The target was a HEAT repeat domain-containing protein from Limnospira: VTTEDEDTRREAAESLGNIDTGNSEAIAALVKLIATTQDRAIHLKAAESLEKIGQGNPEAITALVNVIATTKNEDTRRQAAESLEKIDPGNPEAITALVNVIATTKN

The starting antibody Fv, with VH and VL each numbered sequentially, was: VH: QVQLVQSGAEVKKPGASVKVSCKASGYTFDDYGITWVRQAPGQGLEWMGWINTWNGRTNYAQRLQGRVTMTTDTSTSTAYMELRSLRSDDTAVYYCARSNGVGYGLTGSGADPWGQGTLVTVSS VL: DIQMTQSPSSLSASVGDRVTITCRASQSISFYLNWYQQKPGKAPKLLISAADLLASGVPSRFSGSGSGTDFTLTISSLQPDDFATYYCQQTRSSPATFGQGTKLEIK

All structures and outcomes below reflect a computed view of the interface, not laboratory measurement.

## Candidate 1

Arginine in place of VH Asn52, glycine in place of VH Tyr104, threonine in place of VH Ser109 and glycine in place of VL Ala50 greatly reduced predicted binding. In the parent, Ser109 hydrogen-bonded to the backbone of target Thr36, and the Ala50 backbone to target Lys32. The candidate could not be placed reliably, leaving the cause unresolved.

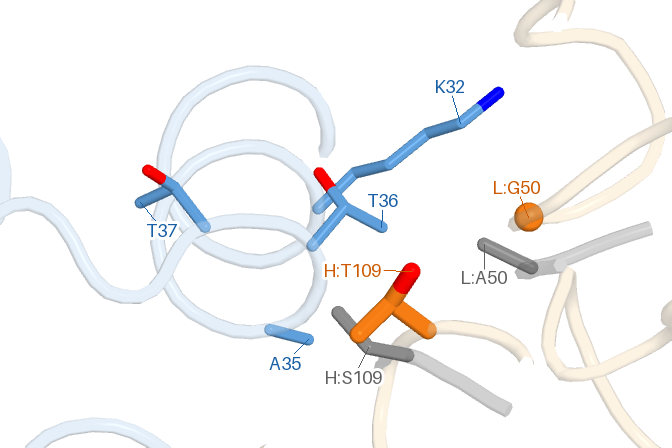
Threonine at VH 109 and glycine at VL 50 near target Lys32 and Thr36, with old side chains gray, new ones orange and target residues blue. Throughout, dashed lines are the polar contacts of just the one model drawn; the text goes by what most predictions agree on, which may be fewer bonds.

## Candidate 2

Tyrosine in place of VH Gly108 left predicted binding essentially unchanged and was not kept. A backbone hydrogen bond with target Ala35 became a glancing contact, and VH Ser109 lost its bond to target Thr36, suggesting that neither bond was essential.

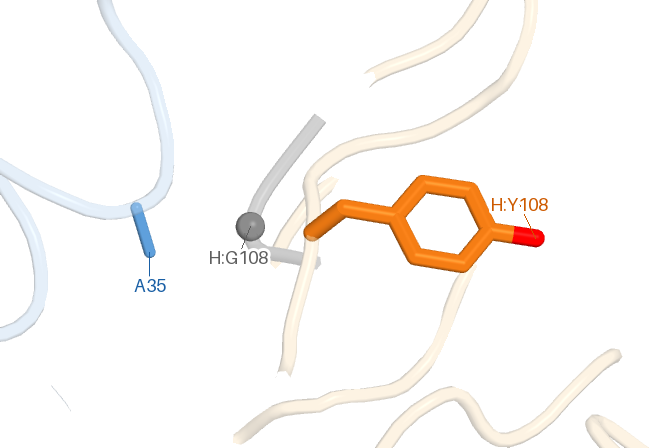
Tyrosine at VH 108 beside target Ala35, with the parent overlaid on the new pose.

## Candidate 3

Arginine in place of VH Gly108, glycine in place of VL Asp52 and valine in place of VL Leu53 were computed to be very unfavorable. No dependable pose emerged. Asp52 had formed a salt bridge with target Lys32 while Leu53 lay against that lysine and Thr36, so losing both charge pairing and nonpolar cover may have contributed.

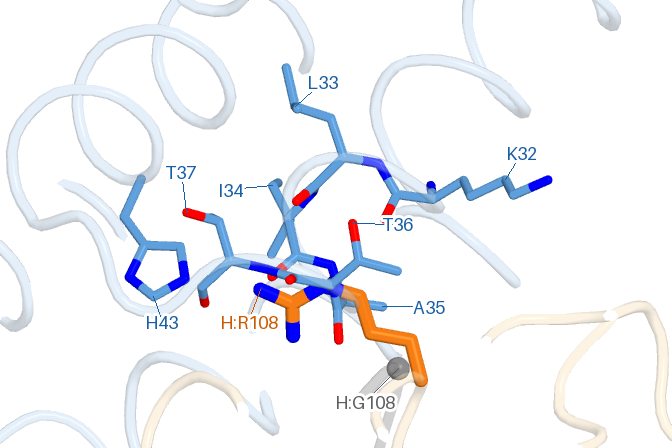
Arginine at VH 108, overlaid on the parent's pose near target Ala35 and Thr36.

## Candidate 4

Tyrosine in place of VH Val102 improved predicted binding, giving a new parent. Valine had rested against target Asn66, whereas tyrosine brushed target Ile34, Ala35, Gln38 and Thr70. The larger ring may have spanned the neighboring helices better, though such light contacts explain the gain only partly.

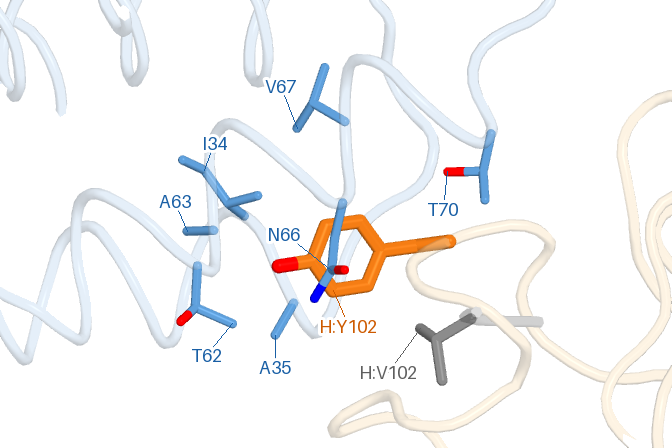
Tyrosine at VH 102 among target Ile34, Ala35, Asn66 and Thr70, with the parent overlaid on the new pose.

## Candidate 5

With leucine in place of VH Gly103, asparagine in place of VL Ser30 and glutamine in place of VL Phe31, predicted binding was sharply reduced. The pose was uncertain. Polar glutamine was plausibly a poor substitute for the ring that had covered target Val31, Lys32 and Ala35, and leucine may have disturbed the Gly103 backbone bond to target Thr70.

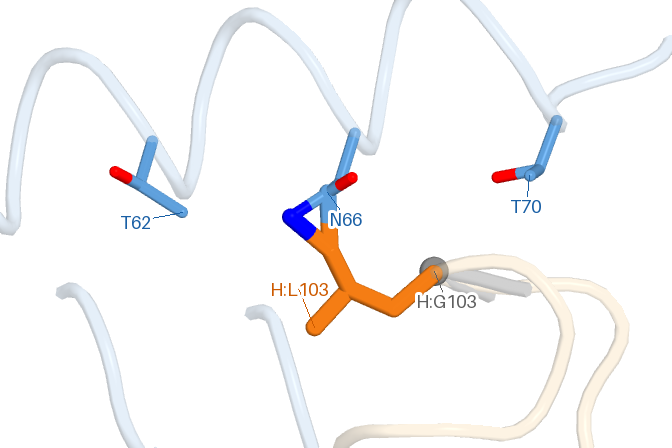
Leucine at VH 103 near target Thr62, Asn66 and Thr70.

## Candidate 6

This candidate had valine in place of VH Tyr102, tryptophan in place of VH Gly110, asparagine in place of VL Thr91 and tyrosine in place of VL Arg92. It was far inferior by the score and had no trustworthy pose. It undid the earlier tyrosine gain and removed the charge paired with target Glu59, either of which could have mattered.

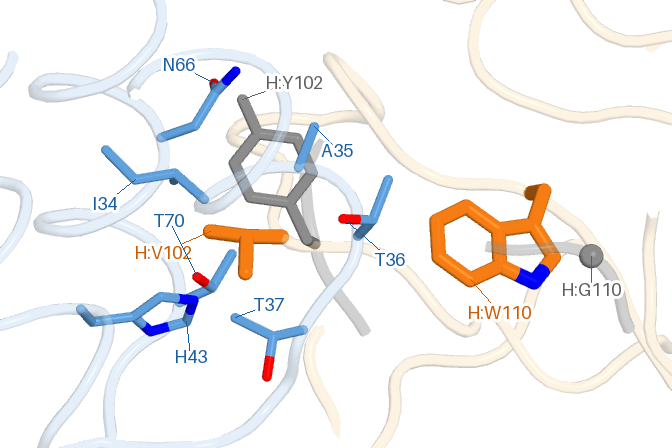
Valine at VH 102 and tryptophan at VH 110 near target Ala35, Thr36 and Asn66.

## Candidate 7

In VH, leucine in place of Arg57, phenylalanine in place of Asn100 and asparagine in place of Gly101 were predicted to boost binding, and all were carried forward. Asn100 had leaned on target Gln38, while phenylalanine covered Thr36 and Thr37 as well. The backbone bond from VH 101 moved from target Thr70 to Gln38, and Leu57 only grazed target Ala69 and Thr70. Broader packing by the flat ring is a plausible reason, though no replacement was tested alone.

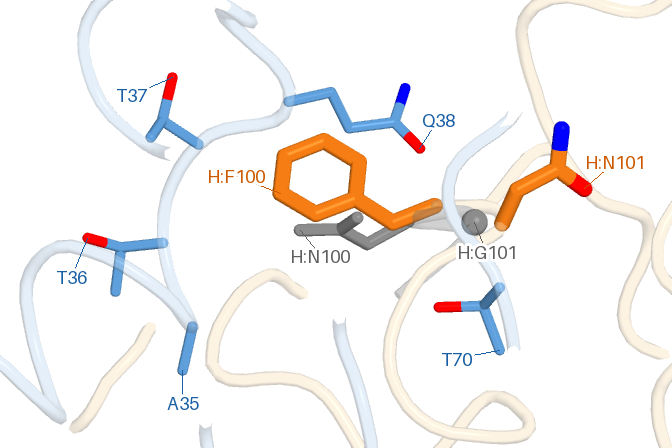
Phenylalanine at VH 100 and asparagine at VH 101 with target Thr36, Thr37, Gln38 and Thr70.

## Candidate 8

Methionine in place of VH Tyr32, arginine in place of VH Tyr104, aspartate in place of VH Thr107 and leucine in place of VL Phe31 strongly diminished predicted binding. Leucine kept target Lys32 but gave up Val31 and Ala35, and the tyrosines' packing on target Gln38 and Ala69 faded. Backbone bonds to target Thr70 and Lys32 also disappeared. The flexible substitutes apparently covered these surfaces less well than rings.

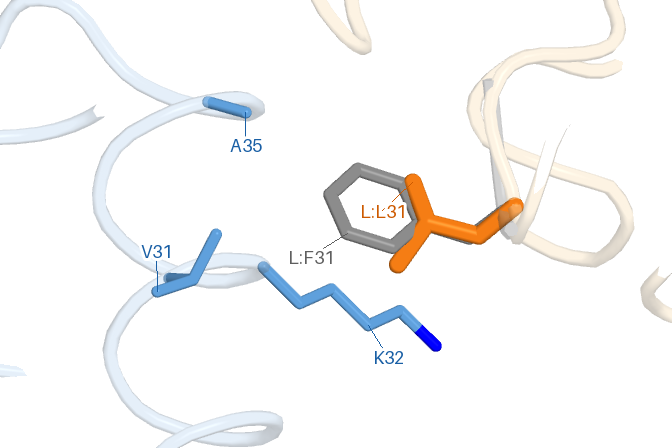
Leucine at VL 31 with target Val31, Lys32 and Ala35.

## Candidate 9

With tryptophan in place of VH Tyr32, predicted binding stayed about the same, and the parent was retained. The bigger ring made less contact with target Gln38, while VH Tyr102 gained packing against target His43, perhaps an even trade.

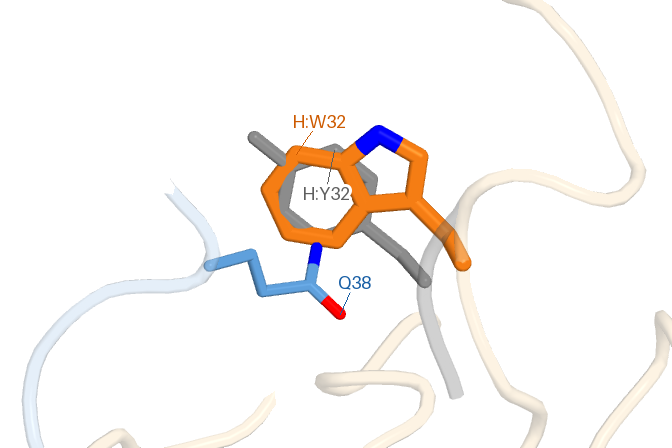
Tryptophan at VH 32 beside target Gln38.

## Candidate 10

Glycine in place of VH Asn101, leucine in place of VH Tyr102, isoleucine in place of VH Gly108 and leucine in place of VL Arg92 were computed to be highly unfavorable. In the parent, Tyr102 had settled against target Ile34, Ala35, Asn66 and Val67; leucine lay on Thr70 and Lys72 instead. Backbone bonds to target Ala35, Gln38 and Thr70 were lost, as was the Glu59 salt bridge. A new hydrogen bond from VL Ser30 to that glutamate evidently did not compensate.

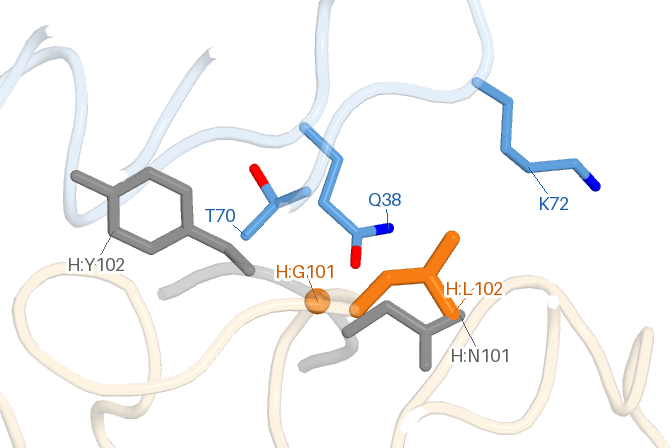
Leucine at VH 102 and glycine at VH 101 near target Gln38, Thr70 and Lys72, with the parent overlaid on the new pose.

## Candidate 11

Tryptophan in place of VH Tyr32, aspartate in place of VH Ser99, serine in place of VH Gly103 and asparagine in place of VL Tyr32 improved predicted binding. This became the parent.

The replaced residues gained little themselves: Trp32 packed against target Gln38, Asp99 made no lasting contact, Ser103 lost the bond to target Thr70, and Asn32 left target Ala35. VH Gly108 also lost its backbone bond. However, VH Tyr104 moved from target Ala69 onto Val31 and Thr62, and VH Tyr102 reached target His43. Tryptophan alone had produced the His43 contact without benefit, so the repositioned Tyr104 seems the likelier explanation.

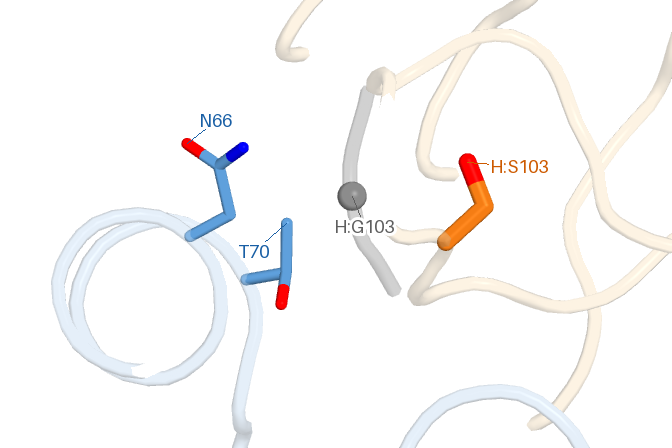
Serine at VH 103 near target Asn66 and Thr70.

## Candidate 12

The VH replacements were threonine in place of Trp32, glutamine in place of Asn55, histidine in place of Tyr104 and asparagine in place of Leu106. Predicted binding was greatly reduced, and the pose shifted. Histidine lay on target Val65 instead of Val31, Glu59 and Thr62, and threonine lost touch with target Gln38. Hydrogen bonds to the target backbone at Ala69 and Thr70 vanished, along with the salt bridge from VH Asp31 to target Lys72. The larger rings may have helped hold the orientation.

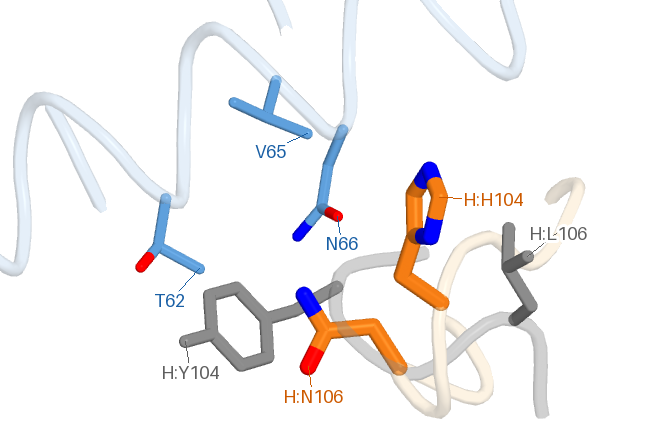
Histidine at VH 104 and asparagine at VH 106 near target Thr62, Val65 and Asn66, with the parent overlaid on the new pose.

## Candidate 13

Aspartate in place of VH Asn52, phenylalanine in place of VH Ser103 and lysine in place of VL Arg92 made a candidate far inferior by the score. Aspartate, lacking asparagine's amide donor, lost the hydrogen bond to the backbone of target Thr70. Lysine kept the charge but not the salt bridge to target Glu59, possibly through shorter reach. Contacts from the phenylalanine to target Ala35 and Asn66 did not appear to offset these losses.

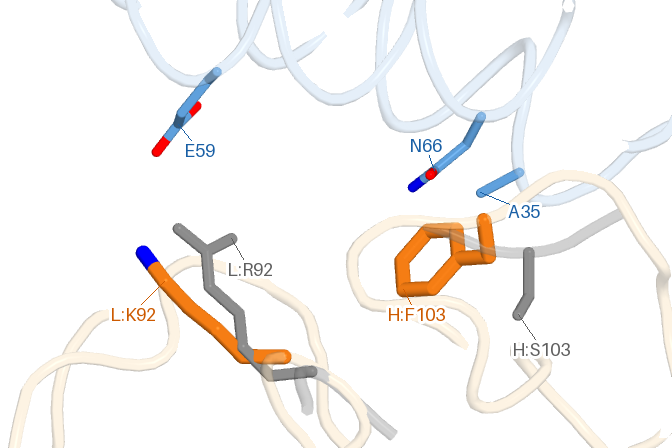
Phenylalanine at VH 103 and lysine at VL 92 with target Ala35, Glu59 and Asn66.

## Candidate 14

Glutamine in place of VH Asn101, glycine in place of VH Leu106, tyrosine in place of VL Phe31 and methionine in place of VL Leu53 were predicted to diminish binding. Glutamine, tyrosine and methionine preserved the old contacts, and tyrosine added a hydrogen bond to the backbone of target Val31. The visible loss was leucine's packing on target Asn66, making glycine the leading but unproven suspect.

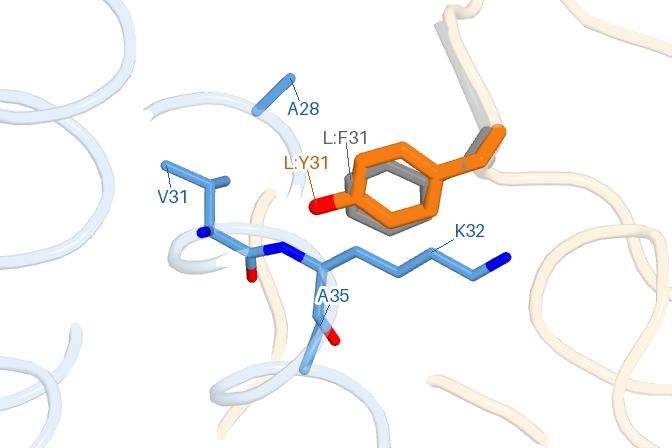
Tyrosine at VL 31 with target Ala28, Val31, Lys32 and Ala35.

## Candidate 15

With glutamate in place of both VH Asn52 and VL Ala50, and phenylalanine in place of VH Ser109, predicted binding was severely reduced. The complex could not be modelled reliably. Glutamate could not donate Asn52's hydrogen bond to target Thr70, and the added bulk may have crowded target Lys32 and Ala35.

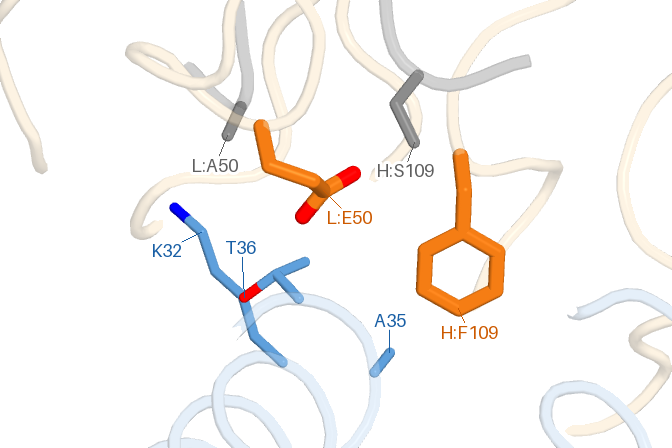
Glutamate at VL 50 and phenylalanine at VH 109 near target Lys32, Ala35 and Thr36.

## Candidate 16

Threonine in place of Asn101, leucine in place of Tyr104 and tyrosine in place of Ser109, all in VH, were computed to be strongly unfavorable. Locally, threonine added a hydrogen bond to target Gln38, leucine still reached target Val31, and tyrosine covered target Ala35 and Thr36. Yet VL lost its packing on target Val31, its backbone bond to Lys32 and its salt bridge with Glu59. The reshaped VH loop may have displaced VL.

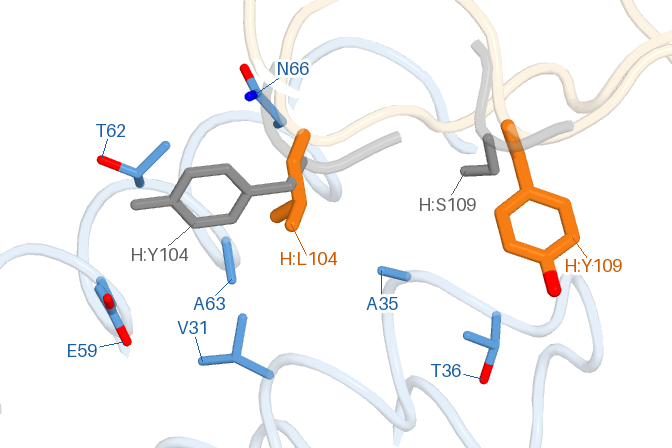
Leucine at VH 104 and tyrosine at VH 109 with target Val31, Ala35, Thr36 and Glu59.

## Candidate 17

In VL, glutamate in place of Ser30, histidine in place of Asp52, threonine in place of Leu53 and phenylalanine in place of Arg92 reduced predicted binding. Target Glu59 lost its arginine partner and faced another negative charge. The salt bridge to target Lys32 became a hydrogen bond, and packing on target Thr36 disappeared. Poorer charge matching probably contributed.

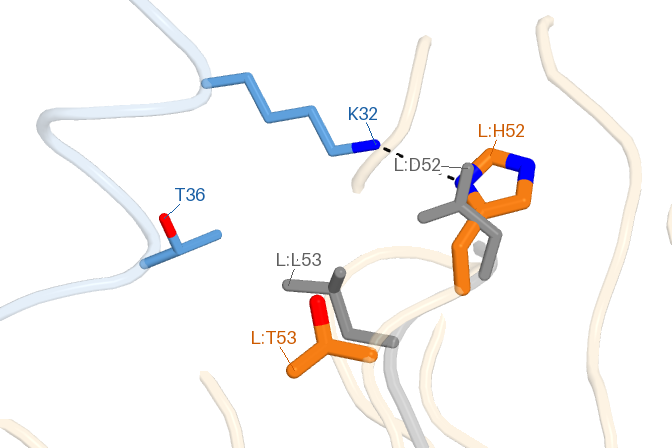
Histidine at VL 52 and threonine at VL 53 near target Lys32 and Thr36.

## What the predictions favored

Candidate 11 remained the best design, far superior to the start by the score. It carried VH Trp32, Leu57, Asp99, Phe100, Asn101, Tyr102 and Ser103, plus VL Asn32: VH: QVQLVQSGAEVKKPGASVKVSCKASGYTFDDWGITWVRQAPGQGLEWMGWINTWNGLTNYAQRLQGRVTMTTDTSTSTAYMELRSLRSDDTAVYYCARDFNYSYGLTGSGADPWGQGTLVTVSS VL: DIQMTQSPSSLSASVGDRVTITCRASQSISFNLNWYQQKPGKAPKLLISAADLLASGVPSRFSGSGSGTDFTLTISSLQPDDFATYYCQQTRSSPATFGQGTKLEIK

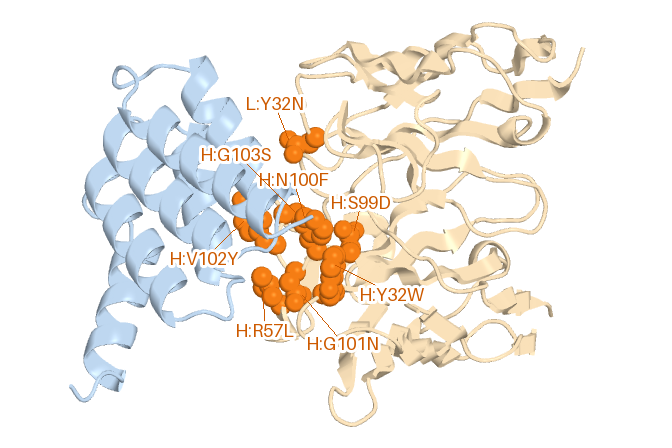
The final complex, with the target pale blue, the binder pale orange and side chains differing from the start as orange spheres.

The predictions favored aromatic rings across the target's helices and adjoining loop: VH Phe100 along target Ala35 to Gln38, VH Tyr102 against target Ile34, His43 and Val67, VH Tyr104 on target Val31 and Thr62, and VL Phe31 over target Val31, Lys32 and Ala35. Of these, only Tyr102 had its benefit isolated.

Around the rings, they favored complementary charges: VH Asp30 and Asp31 for target Lys72, VL Asp52 for target Lys32, and VL Arg92 for target Glu59. The amides of VH Asn52 and Asn55 bonded to the target backbone at Thr70 and Ala69, while leucines at VH 106 and VL 53 covered target Asn66 and Thr36.

They argued against shrinking those rings, replacing VL Arg92 even with lysine, changing the small VL Ala50, putting a charge at VH 52, or setting an acid beside target Glu59. Each of these warnings rests on combined replacements, so the cost of any one alone remains uncertain.